# Shaping a nanobody against a MarR family regulator

The starting design is a nanobody with no settled position on its target, a MarR family transcriptional regulator from Flavobacteriales. Every structure and binding outcome described here comes from computational prediction rather than measurement.

Target sequence: MLNRDVVVQVMKGGNVFAEHIGNTLHPFGLSLQQFNVLRILRGRNGVAASLESITEDMIHRVSNTSRIVDKLLEKAFVKRAVCLENRRKVNIFITQKGLRLLKKIDKIINQTEETLTASLSKKEMDQLLQLLNKLKTK

Starting nanobody: QVQLQESGGGLVQAGGSLRLSCAASGNIFSFLRMGWYRQAPGKEREFVAAISSTGKTSYADSVKGRFTISRDNAKNTVYLQMNSLKPEDTAVYYCASTGYEYWGQGTQVTVSS

Numbering runs sequentially along each chain, not by an antibody scheme. Residues belong to the nanobody unless marked as the target's.

## 1. What do N27D and F31L do in CDR1?

The pair is predicted to be harmful. It adds a negative charge and trades an aromatic ring for a smaller aliphatic side chain. Neither version docks reliably, so contacts cannot explain the drop, and the start remains the working design.

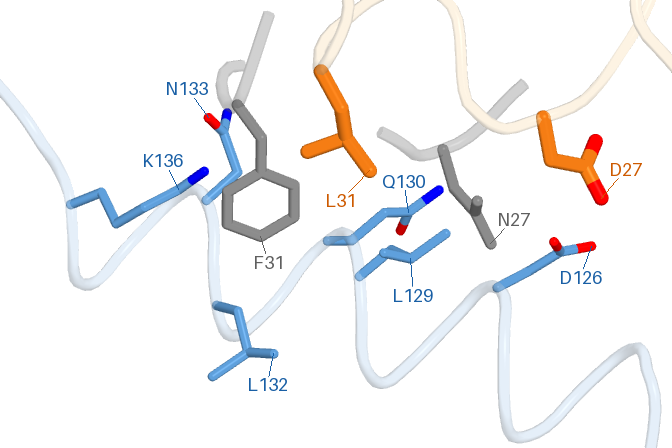
N27D and F31L near target D126, L129, Q130, L132, N133 and K136, with old side chains gray, new ones orange and target residues blue. These views use one predicted model apiece and draw its polar contacts as dashes; the discussion ignores those that don't recur across predictions.

## 2. How about S30W with F31E?

Predicted affinity falls. A small serine becomes a bulky tryptophan while its hydrophobic neighbor turns acidic. The placement stays uncertain, and either substitution could be responsible.

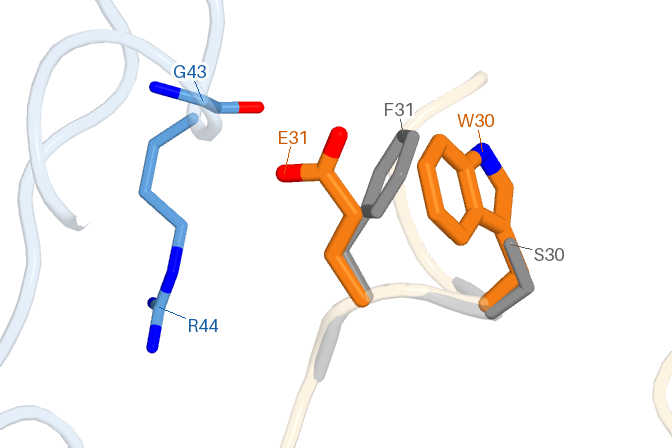
S30W and F31E with target G43 and R44, the old binder overlaid on the new pose.

## 3. What comes of I28N and E101D?

This design scores below the start. Position 28 in CDR1 becomes polar, and the acid at 101 in CDR3 shortens by a carbon. No trustworthy complex emerges to show why that costs anything.

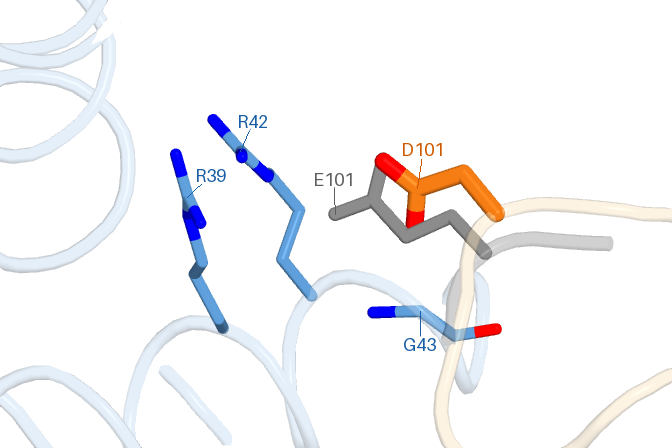
E101D beside target R39, R42 and G43.

## 4. What does R33L change?

R33L is predicted to be harmful. It replaces a long, positive CDR1 side chain with a hydrophobic one. The charge or reach of arginine may be useful, but neither design sits definitely enough to tell.

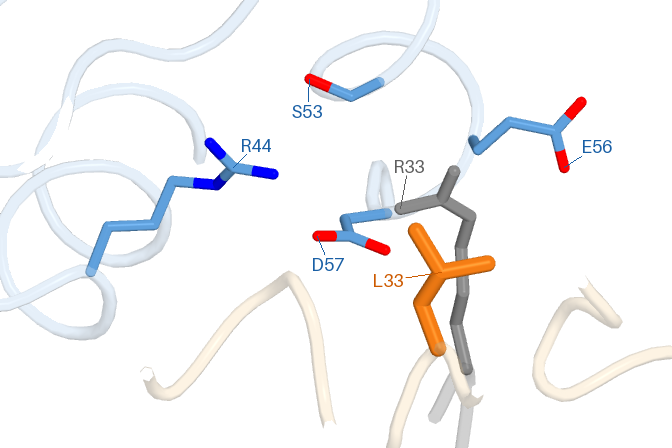
R33L with target R44, S53, E56 and D57.

## 5. How does F31L fare alone?

Predicted affinity falls. With N27 untouched, the comparison shows a preference for phenylalanine over leucine at 31. The binding geometry is still unresolved, so a role for the flat ring is only an inference.

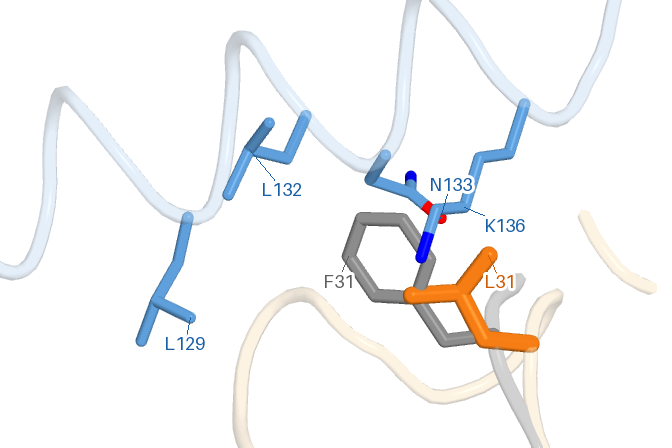
F31L near target L129, L132, N133 and K136.

## 6. What happens with S30R and R33M?

The design scores below the start, which is still the working design. CDR1 keeps its net charge, but its arginine moves from 33 to 30. Charge alone seems not to be enough, though there is no dependable pose to inspect.

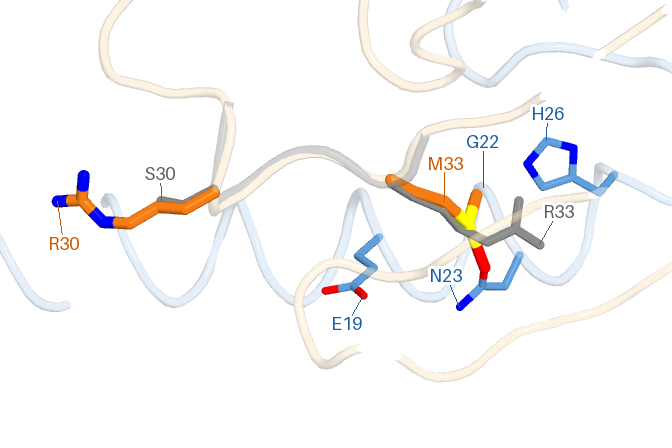
S30R and R33M with target E19, G22, N23 and H26, the old binder overlaid on the new pose.

## 7. Where do N27G and G99L lead?

Predicted affinity rises, and this becomes the working design. The nanobody now takes a well-defined position. In CDR3, L99 rests against target I40 and I59, while G27 only grazes target N133.

Leucine offers those isoleucines a hydrophobic surface that glycine lacks, which plausibly anchors the loop. But glycine at 27 could also free CDR1 to bend, so neither substitution can take sole credit.

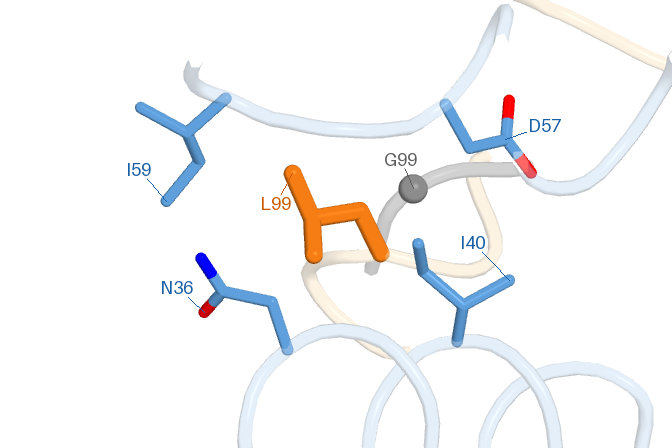
G99L among target N36, I40, D57 and I59.

## 8. What is the effect of T98E?

Predicted affinity falls sharply. T98 lies against target G43 and R44 and hydrogen-bonds to target D57, whereas with glutamate the nanobody can no longer be placed reliably. An acid might look like a partner for target R44, but the longer side chain probably crowds the site and repels target D57.

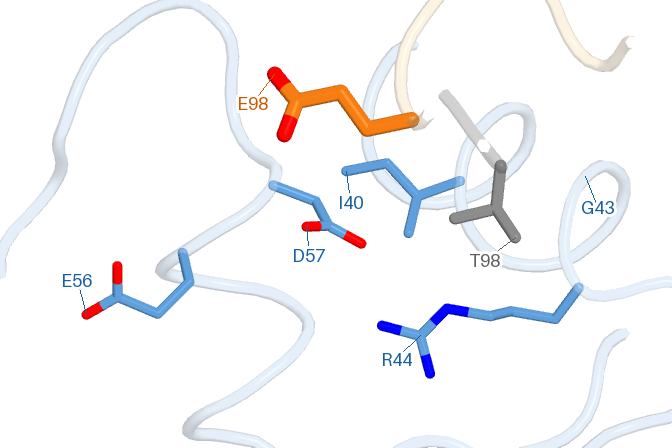
T98E with target I40, G43, R44, E56 and D57.

## 9. What is the effect of T98S?

T98S is predicted to be helpful and is carried forward. Serine stays against target G43 and R44, adds contact with target I40, and hydrogen-bonds to target R44 instead of D57. Elsewhere, R33 picks up contact with target S53. Dropping a methyl group while keeping the hydroxyl may let the loop settle closer.

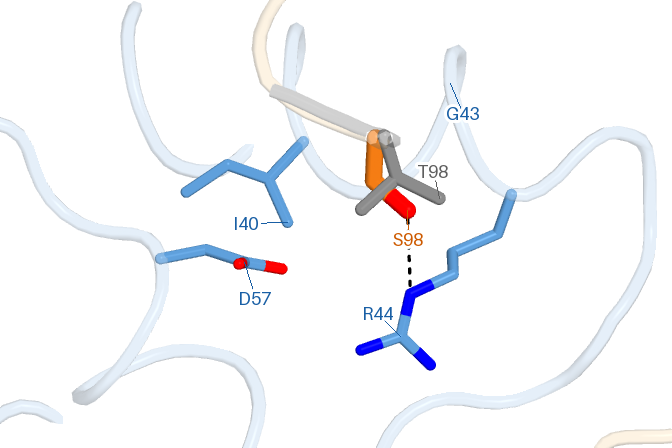
T98S with target I40, G43, R44 and D57.

## 10. How do F31Y and R33Y fare together?

They score far below the working design, and the defined pose disappears. Beforehand, F31 leans on target L132 and K136, while R33 touches target S53 and E56 and forms a salt bridge with target D57.

Tyrosine at 33 cannot replace that charge pairing, and a new hydroxyl at 31 may be awkward to bury. Either or both could account for the loss.

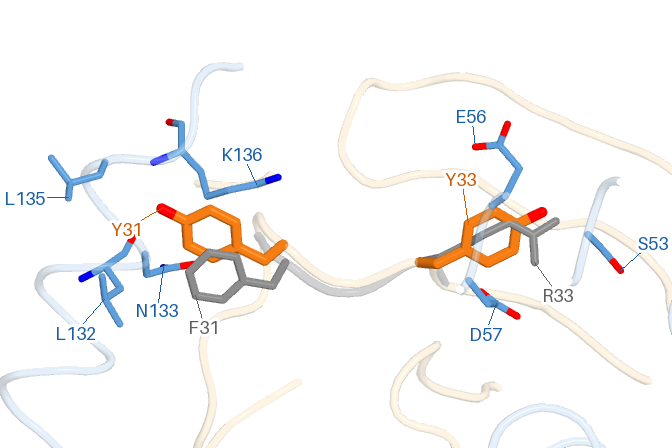
F31Y and R33Y overlaid on the earlier design's pose, with target S53, E56, D57, L132, N133, L135 and K136.

## 11. What does S30N do?

Predicted affinity rises, so N30 joins the working design. Like serine, it hydrogen-bonds through its own backbone to target N133 and also bonds to that residue's backbone. It gives up a further hydrogen bond to target N133 and contact with target K136, and instead nestles against target N133. The larger amide may fit this helix end better, although the contacts do not clearly explain the gain.

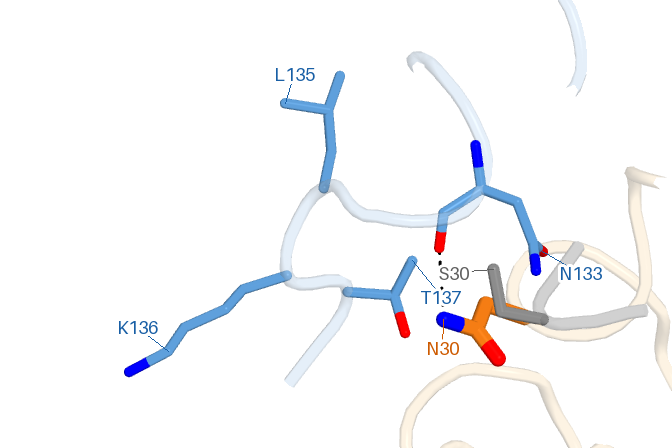
S30N beside target N133, L135, K136 and T137.

## 12. How does L99V compare?

It is predicted to be harmful, and leucine stays. Valine loses the contacts with target I40 and I59 and lies against target D57 instead. Elsewhere, I28 meets target L132 and S98 bonds to target D57, while framework Y37 loses its hydrogen bond to target R44. Valine is hydrophobic too, but it seems too short to reach the isoleucines.

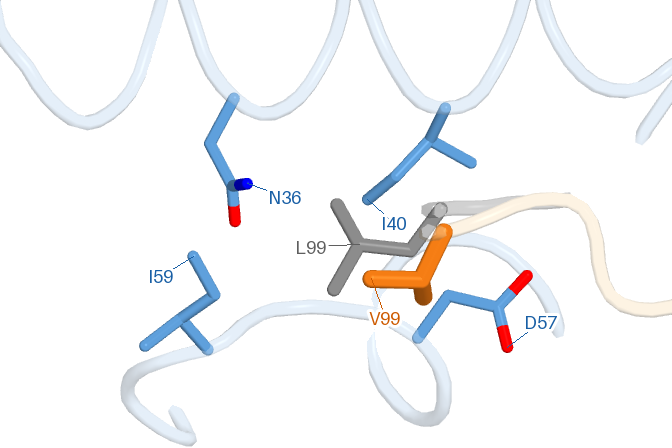
L99V among target N36, I40, D57 and I59.

## 13. What do S52T and S53E do in CDR2?

The pair scores above the working design, and both are kept. Where S52 only brushes target E56, T52 sits against it. The nanobody's position 53 retains its backbone hydrogen bond to target T137 and, as glutamate, also presses against that residue.

The effects spread to CDR1: N30 bonds to the backbone of target L135, and R33 adds a salt bridge with target E56 and packing against target D57. Y37 loses its hydrogen bond to target R44, which therefore appears dispensable. Fuller packing may explain the gain, but the two substitutions' shares cannot be separated.

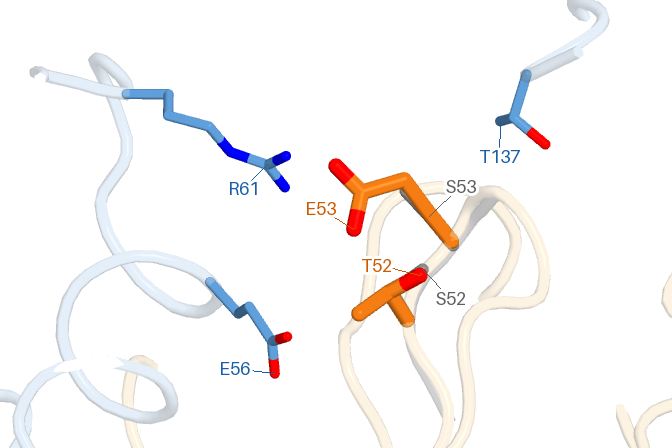
The nanobody's S52T and S53E with target E56, R61 and T137.

## 14. What difference does R33K make?

Predicted affinity falls. Lysine preserves the salt bridges with target E56 and D57 and, like arginine, sits near the positive target R44. It hydrogen-bonds to target S53, where arginine packs against it. However, S98 loses its contact with target I40 and its hydrogen bond to target R44. Arginine's longer reach and flat head may support a geometry that also suits CDR3.

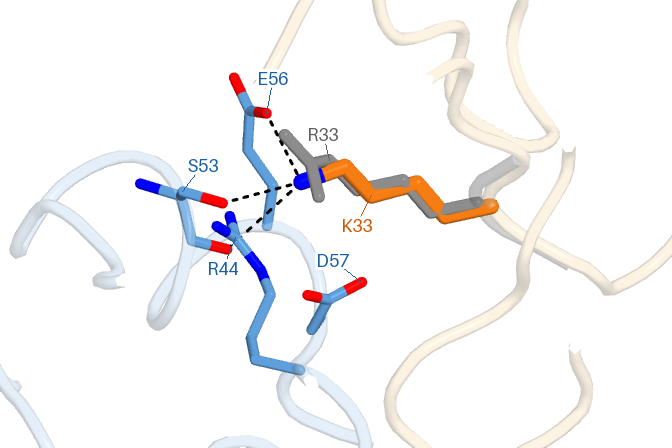
R33K with target R44, S53, E56 and D57.

## 15. What follows from E101L?

E101L is predicted to be very harmful. Glutamate lies along target R39, R42 and G43 and forms a salt bridge with target R42. Leucine touches target G43 and R44 and has no charge to offer.

The wider interface shifts too. I28, N30 and S98 gain contacts, but R33, Y37 and T52 lose their packing against target S53, R44 and E56, respectively. The salt bridge probably helps hold the nanobody in register.

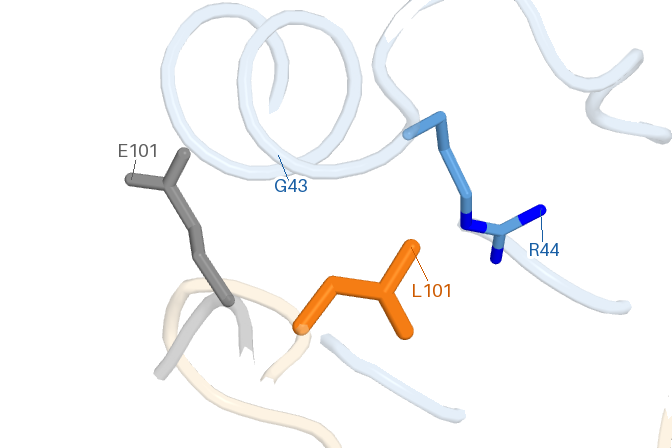
E101L with target G43 and R44, the old binder overlaid on the new pose.

## 16. How does S98W fare?

It scores far below the working design. Tryptophan contacts target R44 and D57, but gives up serine's hydrogen bond to target R44 and its fit against target I40 and G43. L99 also leaves target I40, and R33 loses both its contact with target S53 and its salt bridge with target E56. The large ring likely wedges the surfaces apart, consistent with serine doing best of the residues tried here.

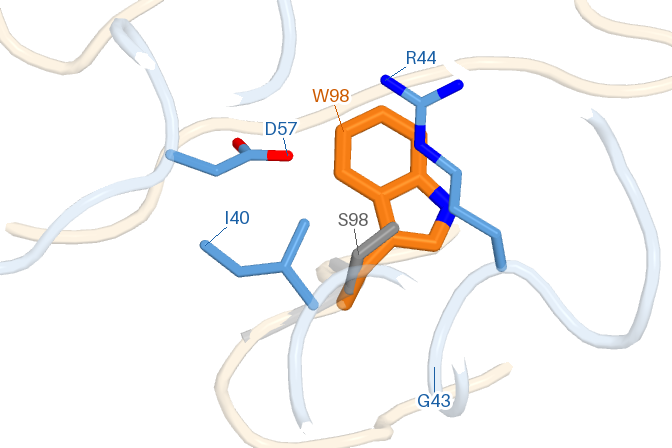
S98W with target I40, G43, R44 and D57.

## What this target wants from a binder

The best design overall is design 13, which carries N27G, S30N, S52T, S53E, T98S and G99L. It scores far above the start and has a confidently predicted interface.

Final nanobody: QVQLQESGGGLVQAGGSLRLSCAASGGIFNFLRMGWYRQAPGKEREFVAAITETGKTSYADSVKGRFTISRDNAKNTVYLQMNSLKPEDTAVYYCASSLYEYWGQGTQVTVSS

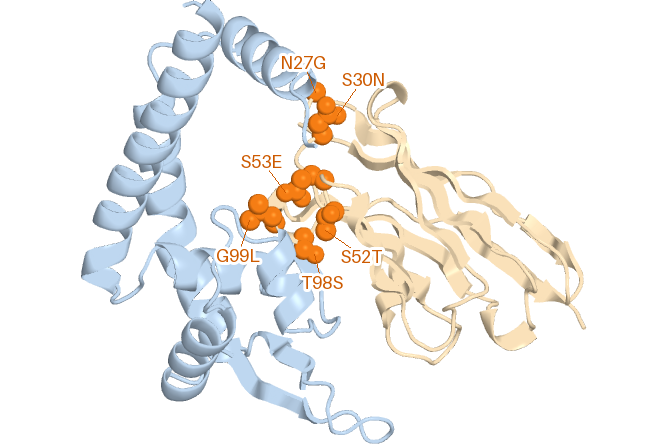
The whole final complex, with the target pale blue, the nanobody pale orange and side chains that differ from the start as orange spheres.

In CDR3, the predictions favor a small hydroxyl side chain at 98 against target I40, G43 and R44, a leucine at 99 that reaches target I40 and I59, and a glutamate at 101 paired with target R42. Framework Y37, R45 and W103 extend this surface over target G43, R44, N45 and V47.

At the target's acidic patch, they favor positive partners: R33 pairs with target E56 and D57, and K56 with target E52 and E56. The nanobody's T52 and E53, favored as a pair, add packing on target E56 and T137. Near the target's C-terminus, an asparagine at 30 joins the F29 backbone and framework N76 in hydrogen-bonding to target N133, flanked by hydrophobic I28 on target L129 and F31 on target T137.

The predictions argue against bulk or negative charge at 98, a shorter side chain at 99, a hydrophobic replacement for the acid at 101, and leucine at 31. They also disfavor every design that replaces R33, even with lysine, which suggests that shape matters there as well as charge.